Mutating a nanobody against a nuclear transport factor 2 family protein

The starting design is a 116-residue nanobody that sits against helices, strands and loops of a nuclear transport factor 2 family protein from Puia sp. All structures and binding effects described here are computed predictions, not experimental results.

Target: MTNISDIEIRRDAEQLVLDLLSAINEKDFATAREFVWDNFTFEGVLGRRDGADAYFADLPGMNMNYSVLQSFARGLDVCVLSNLRIGDKKEIFCCSWYKLRQGKIASLRVLFDPRPLLAN

Starting nanobody: QVQLVESGGGLVQPRGSLRLSCAASGFTSDIFLMSWYRQAPGKEREMVSTIFSDGSSTNYSDSVKGRFTISRDNAKNTVYLHMNSLKPEDTAVYYCNAYPGEGSPWGQGTQVTVSS

Predicted starting complex, target first:
Amino acid sequence: MTNISDIEIRRDAEQLVLDLLSAINEKDFATAREFVWDNFTFEGVLGRRDGADAYFADLPGMNMNYSVLQSFARGLDVCVLSNLRIGDKKEIFCCSWYKLRQGKIASLRVLFDPRPLLAN
Amino acid sequence: QVQLVESGGGLVQPRGSLRLSCAASGFTSDIFLMSWYRQAPGKEREMVSTIFSDGSSTNYSDSVKGRFTISRDNAKNTVYLHMNSLKPEDTAVYYCNAYPGEGSPWGQGTQVTVSS
């Protein structure tokens, strides 16, 4: 028997993450901020941030754009595969792991090859 | 501890110029990104300009394009904001930021006041 609630929960979590990325692409950080908990945590390749305010303070300066290639949801875990552009640099392939809790995003962990961003 | 120290603010007449400096210390790794933000009274803090470690891929808010220039000296871990053609609307406290880093993303900043 297919569990329709599990399917809807997965799509709700996935759609919330995709809506977050759309808001970031549009530079609508006020809208994007409402999708995450205040105690949201970010763990990236180049560093980490504890708290949504700290993470969102970085975003305007990075001028990020996500081109989503694929996304998957399993319960409250969402994985997004994307080409990420930071500023005018070459796109990098980025794997993003979002965890949700009670209707908002609780954490993000990111993996990518940082060498193109660090080269001089 | 990681520290960011802004300096170079002051009172200036319209169409005048200023150079702001931000010195970063206490970082244990290379600083990928350095940025300037500003906050005018009663307004939210906004991004002004950003520069990557290789000196390229700069970004400017529309309100300052063509008037402000960001640069950095990686040997000194210092970022500069060269502000030209200043307007009363540029009056704000200017803050720098650096990534990666720990602690509060904001310090005391440096006040820029453009007389009307």

Residues are numbered sequentially along each chain, not by an antibody scheme. The nanobody's CDR1 rests on target L46, L117 and M62, CDR2 lies along the target loop around K89, and CDR3 reaches target L46, R49 and D58. Framework residues meet the helical stretch from target A57 to P60. Each trial mutates the baseline, the best nanobody so far, and is compared with it.

Trial 1. D54→V in CDR2 is predicted to bind much more weakly. The aspartate forms a salt bridge with target K89 and touches N120. Valine cannot pair with a charge, which may explain the loss, although the variant has no reliable pose to inspect.

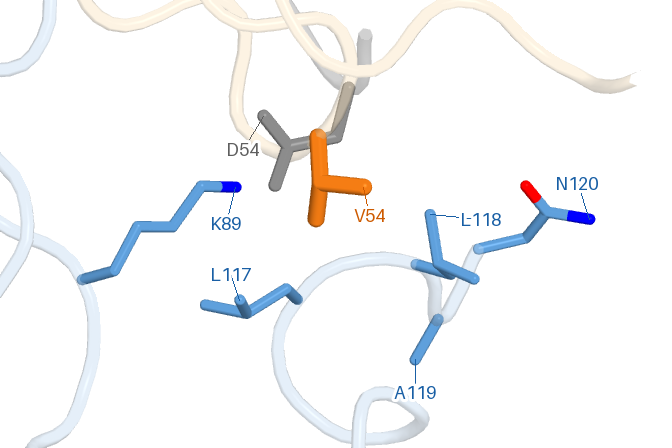
D54→V near target K89 and N120, with the old side chain gray, the new one orange and target residues blue. The close-ups each come from a single predicted structure, whose polar contacts are dashed; only those that persist from model to model count as bonds in the text.

Trial 2. With F32→Y in CDR1, predicted binding is far weaker. The phenylalanine lies against target L46 and L117, and no convincing complex emerges with tyrosine. A hydroxyl may be poorly accommodated between these leucines.

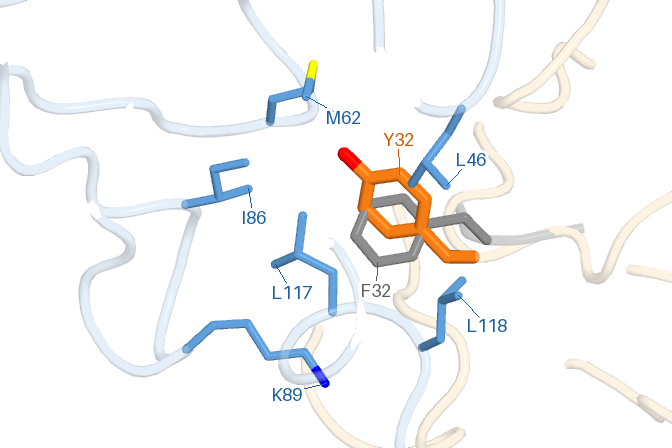
F32→Y with target L46 and L117.

Trial 3. S57→Y in CDR2 is predicted to bind more weakly. The serine only grazes target D88 and K89. A large ring may be ill suited to this charged loop, but the variant's placement is uncertain.

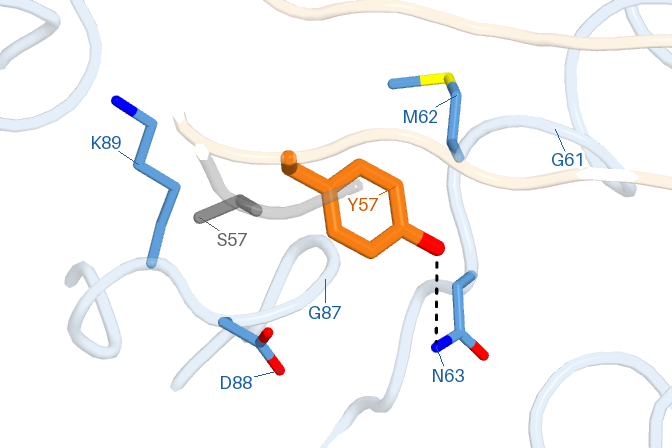
S57→Y with target D88 and K89.

Trial 4. S57→K gives much weaker predicted binding. Lysine could in principle pair with target D88, but it also brings a positive charge toward K89. Repulsion is plausible, with no dependable pose to confirm it.

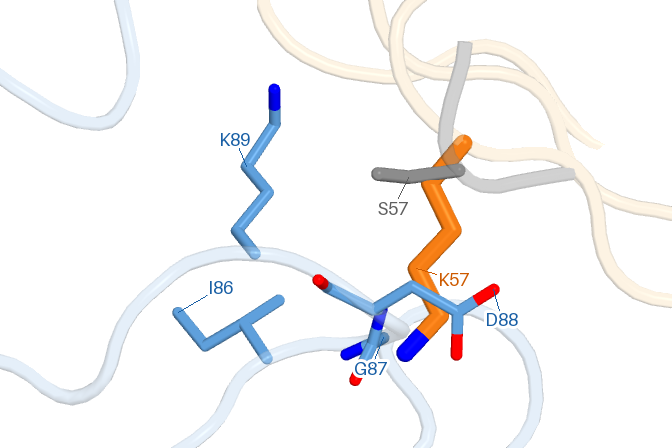
S57→K near target D88 and K89, overlaid on the earlier pose.

Trial 5. L33→G in CDR1 is predicted to bind far more weakly. Leucine covers target M62, whereas glycine has no side chain and makes the loop more flexible. The variant finds no clear position, probably for want of that hydrophobic contact.

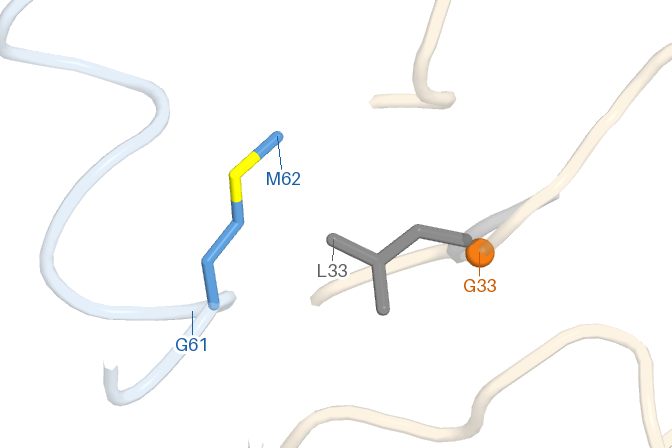
L33→G near target G61 and M62, overlaid on the earlier pose.

Trial 6. For F52→S in CDR2, predicted binding is much weaker. The ring spreads over target I86, G87 and K89, a surface that a small, polar serine presumably cannot cover. The resulting pose is unreliable.

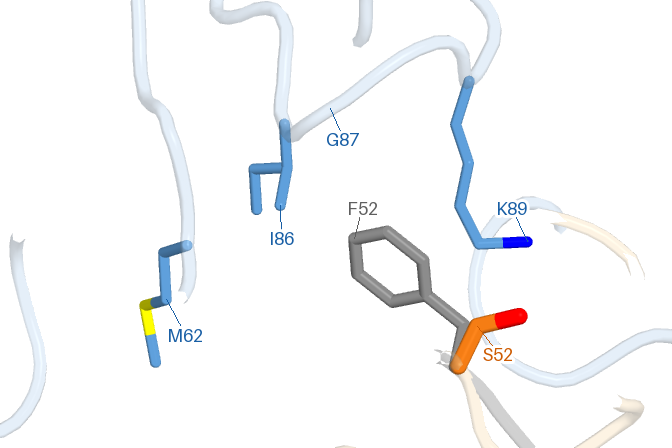
F52→S near target I86, G87 and K89, overlaid on the earlier pose.

Trial 7. F32→V and, in CDR3, P100→T are together predicted to bind far more weakly. Both original residues touch target L46. One mutation shrinks a hydrophobic side chain and the other removes proline's backbone constraint, but their effects cannot be separated, and the complex is poorly defined.

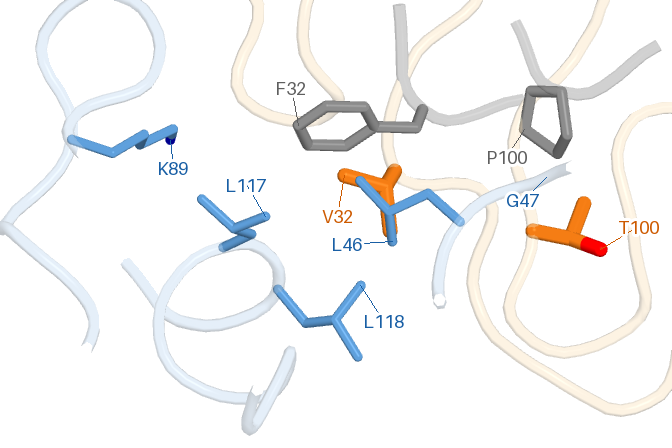
F32→V and P100→T with target L46, G47 and L117.

Trial 8. L33→E makes predicted binding much weaker and leaves no trustworthy pose. Glutamate offers a charge where leucine offers hydrocarbon to target M62. As with glycine, the likely cost is lost nonpolar packing. The starting design remains the baseline.

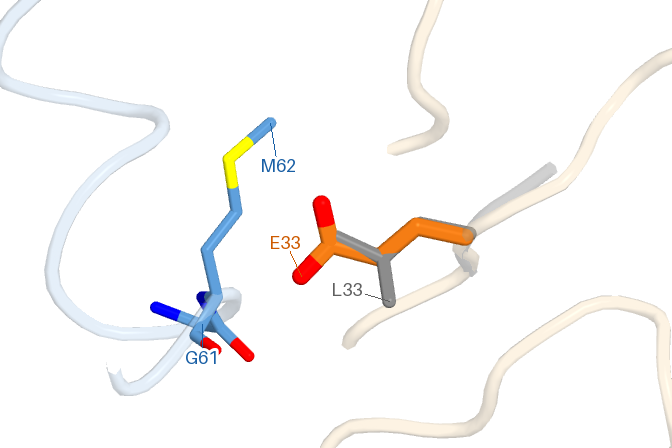
L33→E near target G61 and M62, overlaid on the earlier pose.

Trial 9. L33→F combined with D54→V is predicted to bind more tightly, and both mutations enter the baseline. F33 keeps the contact with target M62 and extends to D58. V54 gives up the salt bridge, but hydrogen-bonds to target K89 through its backbone and lies against L118, A119 and N120.

Nearby, nanobody G55 gains a backbone hydrogen bond to target N120, while nanobody Y99 shifts from target M62 toward G47 and R49. Since D54→V alone is unfavorable, the larger ring at 33 appears to make the difference when valine is present. L33→F is not tested alone.

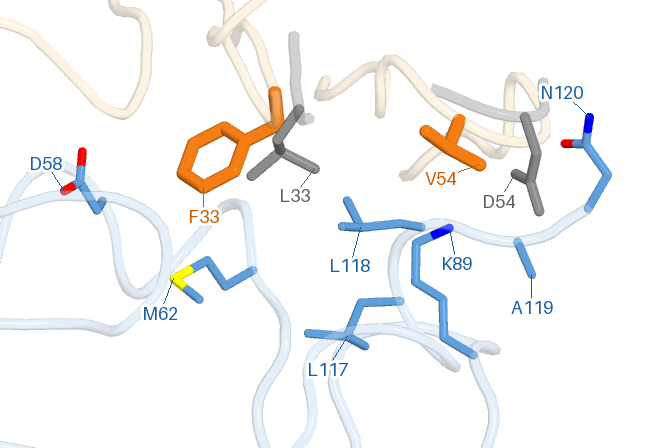
L33→F and D54→V with target D58, M62, K89 and L118.

Trial 10. With G103→L in CDR3, predicted binding is stronger, and the leucine is kept. Glycine scarcely reaches target A54, whereas leucine settles against this small helical residue. The added nonpolar contact seems to outweigh the loss of a hydrogen bond between nanobody N97 and target D58.

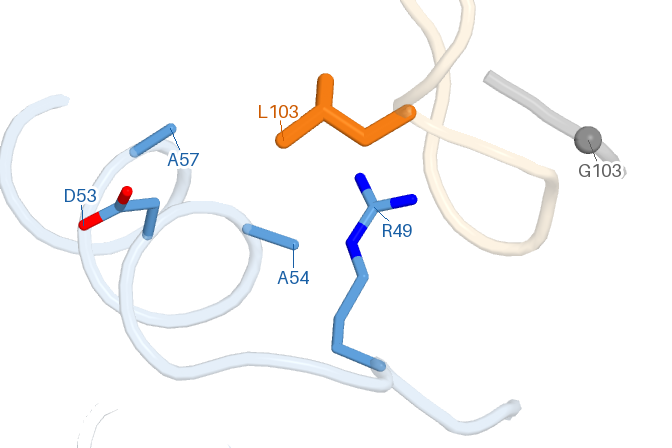
G103→L near target A54 and A57, with the old binder overlaid on the new pose.

Trial 11. Y99→R in CDR3 is predicted to bind much more weakly. Tyrosine lies against target F42, L46, G47 and R49 and hydrogen-bonds to the G47 backbone. Arginine, which yields no credible pose, probably fits this partly hydrophobic site badly and may repel R49.

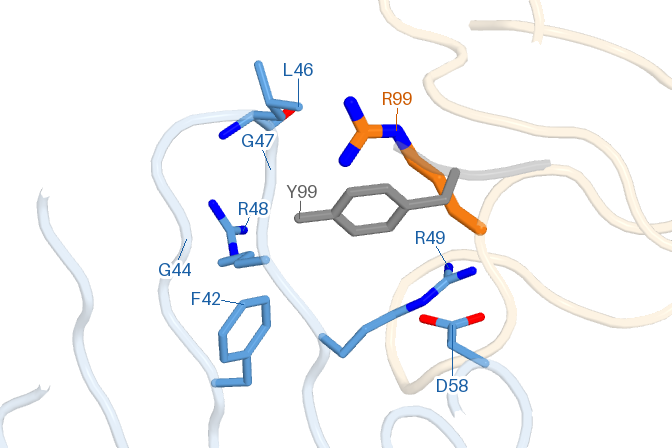
Y99→R near target F42, L46, G47 and R49, overlaid on the earlier pose.

Trial 12. F32→I leads to far weaker predicted binding. In this baseline the ring touches target L46, K89 and L117, and isoleucine retains only the leucines. Nanobody F52 also loses target K89, while V54 gains L117. Hydrophobicity alone seems insufficient here, though these modest shifts do not explain so large a drop.

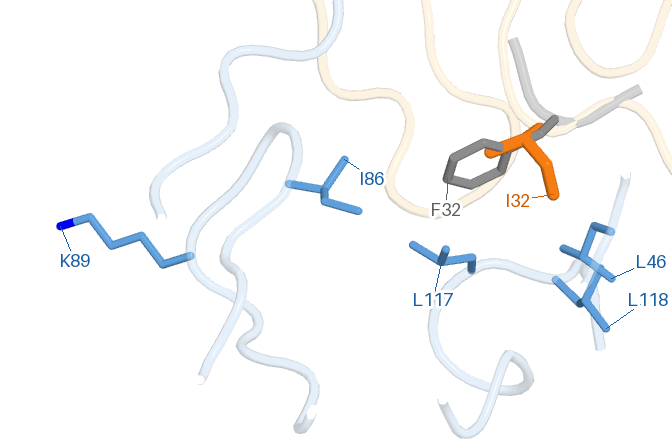
F32→I with target L46, K89 and L117.

Trial 13. S57→D is predicted to bind more tightly and joins the baseline. Serine, by now hydrogen-bonded to target D88, gives way to an aspartate that lies against K89 and forms a salt bridge with it. Nanobody V54 loses touch with target A119. Charge pairing with K89 would explain why aspartate helps where lysine and tyrosine do not.

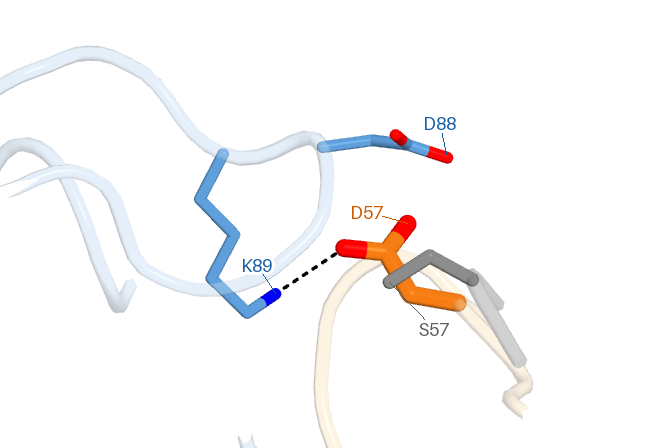
S57→D with target D88 and K89.

Trial 14. For Y99→F, predicted binding is stronger, so the baseline takes the phenylalanine. Removing the hydroxyl sacrifices the hydrogen bond to target G47, yet the ring keeps F42, L46, G47 and R49 and adds R48. Nanobody V54 regains target A119. The site appears to value aromatic packing above that hydrogen bond.

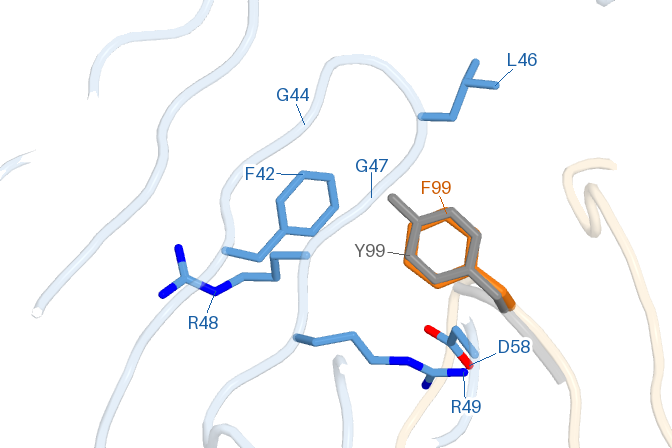
Y99→F with target F42, L46, G47, R48 and R49.

Trial 15. L103→G is predicted to bind far more weakly. Restoring glycine removes the side chain that covers target A54, and the pose becomes uncertain. This supports the inference from trial 10 that the leucine's packing matters.

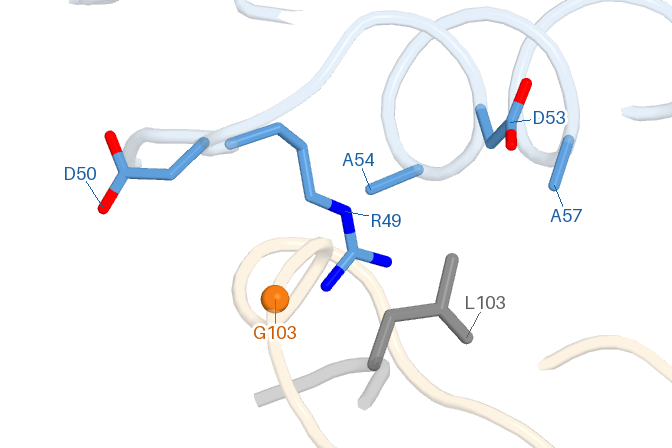
L103→G near target A54 and A57, overlaid on the earlier pose.

Trial 16. With V54→F, predicted binding is weaker. Phenylalanine keeps the contact with target L118 but loses A119 and the backbone hydrogen bond to K89. Nanobody F32 also slips off target K89, suggesting that the ring is too bulky to seat as valine does.

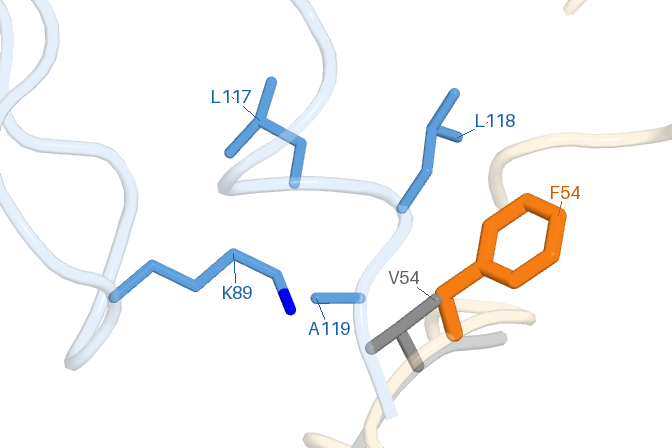
V54→F with target K89, L118 and A119.

Trial 17. F32→V is predicted to bind more weakly. Valine reaches target L46 but neither K89 nor L117, consistent with a need for the ring's span. The contacts do not explain why it costs less than isoleucine does on an earlier baseline.

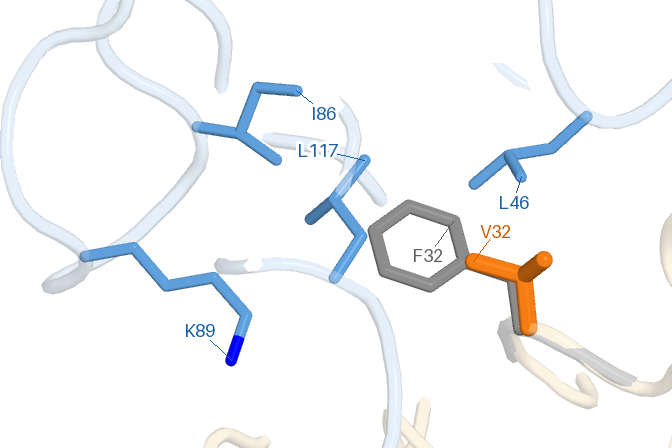
F32→V with target L46, K89 and L117.

Trial 18. P100→T with E102→Y, both in CDR3, gives much weaker predicted binding. The proline only brushes target L46 and G47, and the glutamate only brushes R49. Altered loop shape or lost attraction to R49 could be responsible, but neither mutation is isolated and the pose is unresolved.

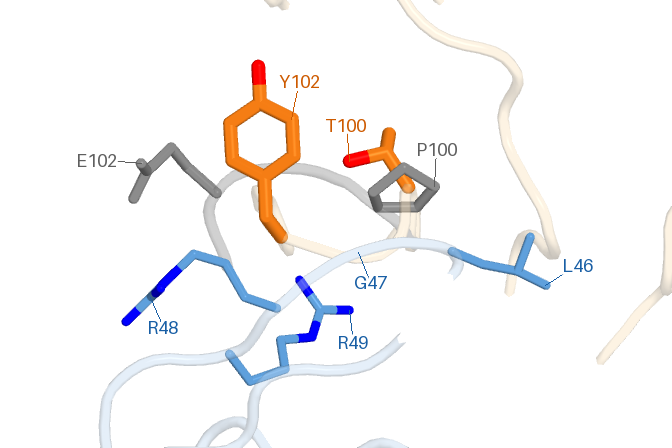
P100→T and E102→Y near target L46, G47 and R49, overlaid on the earlier pose.

Trial 19. P100→T with G101→K is predicted to bind far more weakly. T100 gains a backbone hydrogen bond to target R49. K101 keeps glycine's bond to R49, pairs backbone to backbone with R48, and touches L46 and G47.

Elsewhere, nanobody F32 trades target K89 and L117 for L118, F33 trades target D58 for G61, and nanobody Y37 gains target P60. The local gains may come at the cost of displacing CDR1, though neither mutation can be blamed individually.

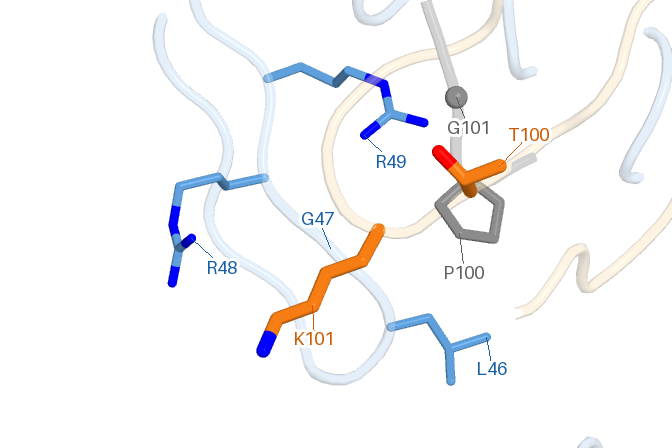
P100→T and G101→K near target L46, G47, R48 and R49, with the old binder overlaid on the new pose.

The best design is the baseline reached in trial 14, carrying L33→F, D54→V, S57→D, Y99→F and G103→L. It has a confidently modelled interface and is predicted to bind much more tightly than the starting design.

Final nanobody: QVQLVESGGGLVQPRGSLRLSCAASGFTSDIFFMSWYRQAPGKEREMVSTIFSVGSDTNYSDSVKGRFTISRDNAKNTVYLHMNSLKPEDTAVYYCNAFPGELSPWGQGTQVTVSS

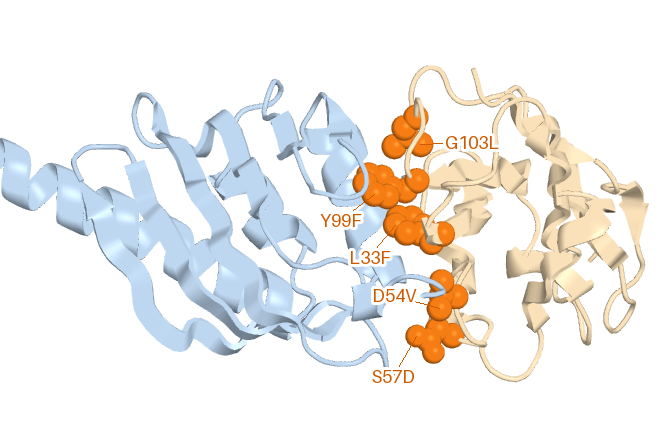
The final complex, with the target pale blue, the nanobody pale orange and side chains that differ from the start as orange spheres.

Against this target, the predictions favor an interface carried by phenylalanines: nanobody F32 on target L46, K89 and L117, F33 on target D58 and M62, F52 on target I86 and K89, and F99 on target F42 and L46 through R49. They also favor leucine at nanobody position 103 over target A54, a compact valine at 54 provided F33 accompanies it, and aspartate at 57 to pair with target K89, despite the like charge of nearby D88. Hydrogen bonds complete the modelled fit, from the backbone of nanobody A98 and G101 to target R49, and from nanobody Y37 and N59 to the target backbone at A57, P60 and G61.

The predictions disfavor a hydroxyl or an aliphatic side chain at nanobody position 32, glycine or glutamate at 33, serine at 52 and glycine at 103. Positive charges at 57 and 99 and large rings at 54 and 57 also fare poorly. P100 is best left in place, although its replacement is tested only alongside other mutations.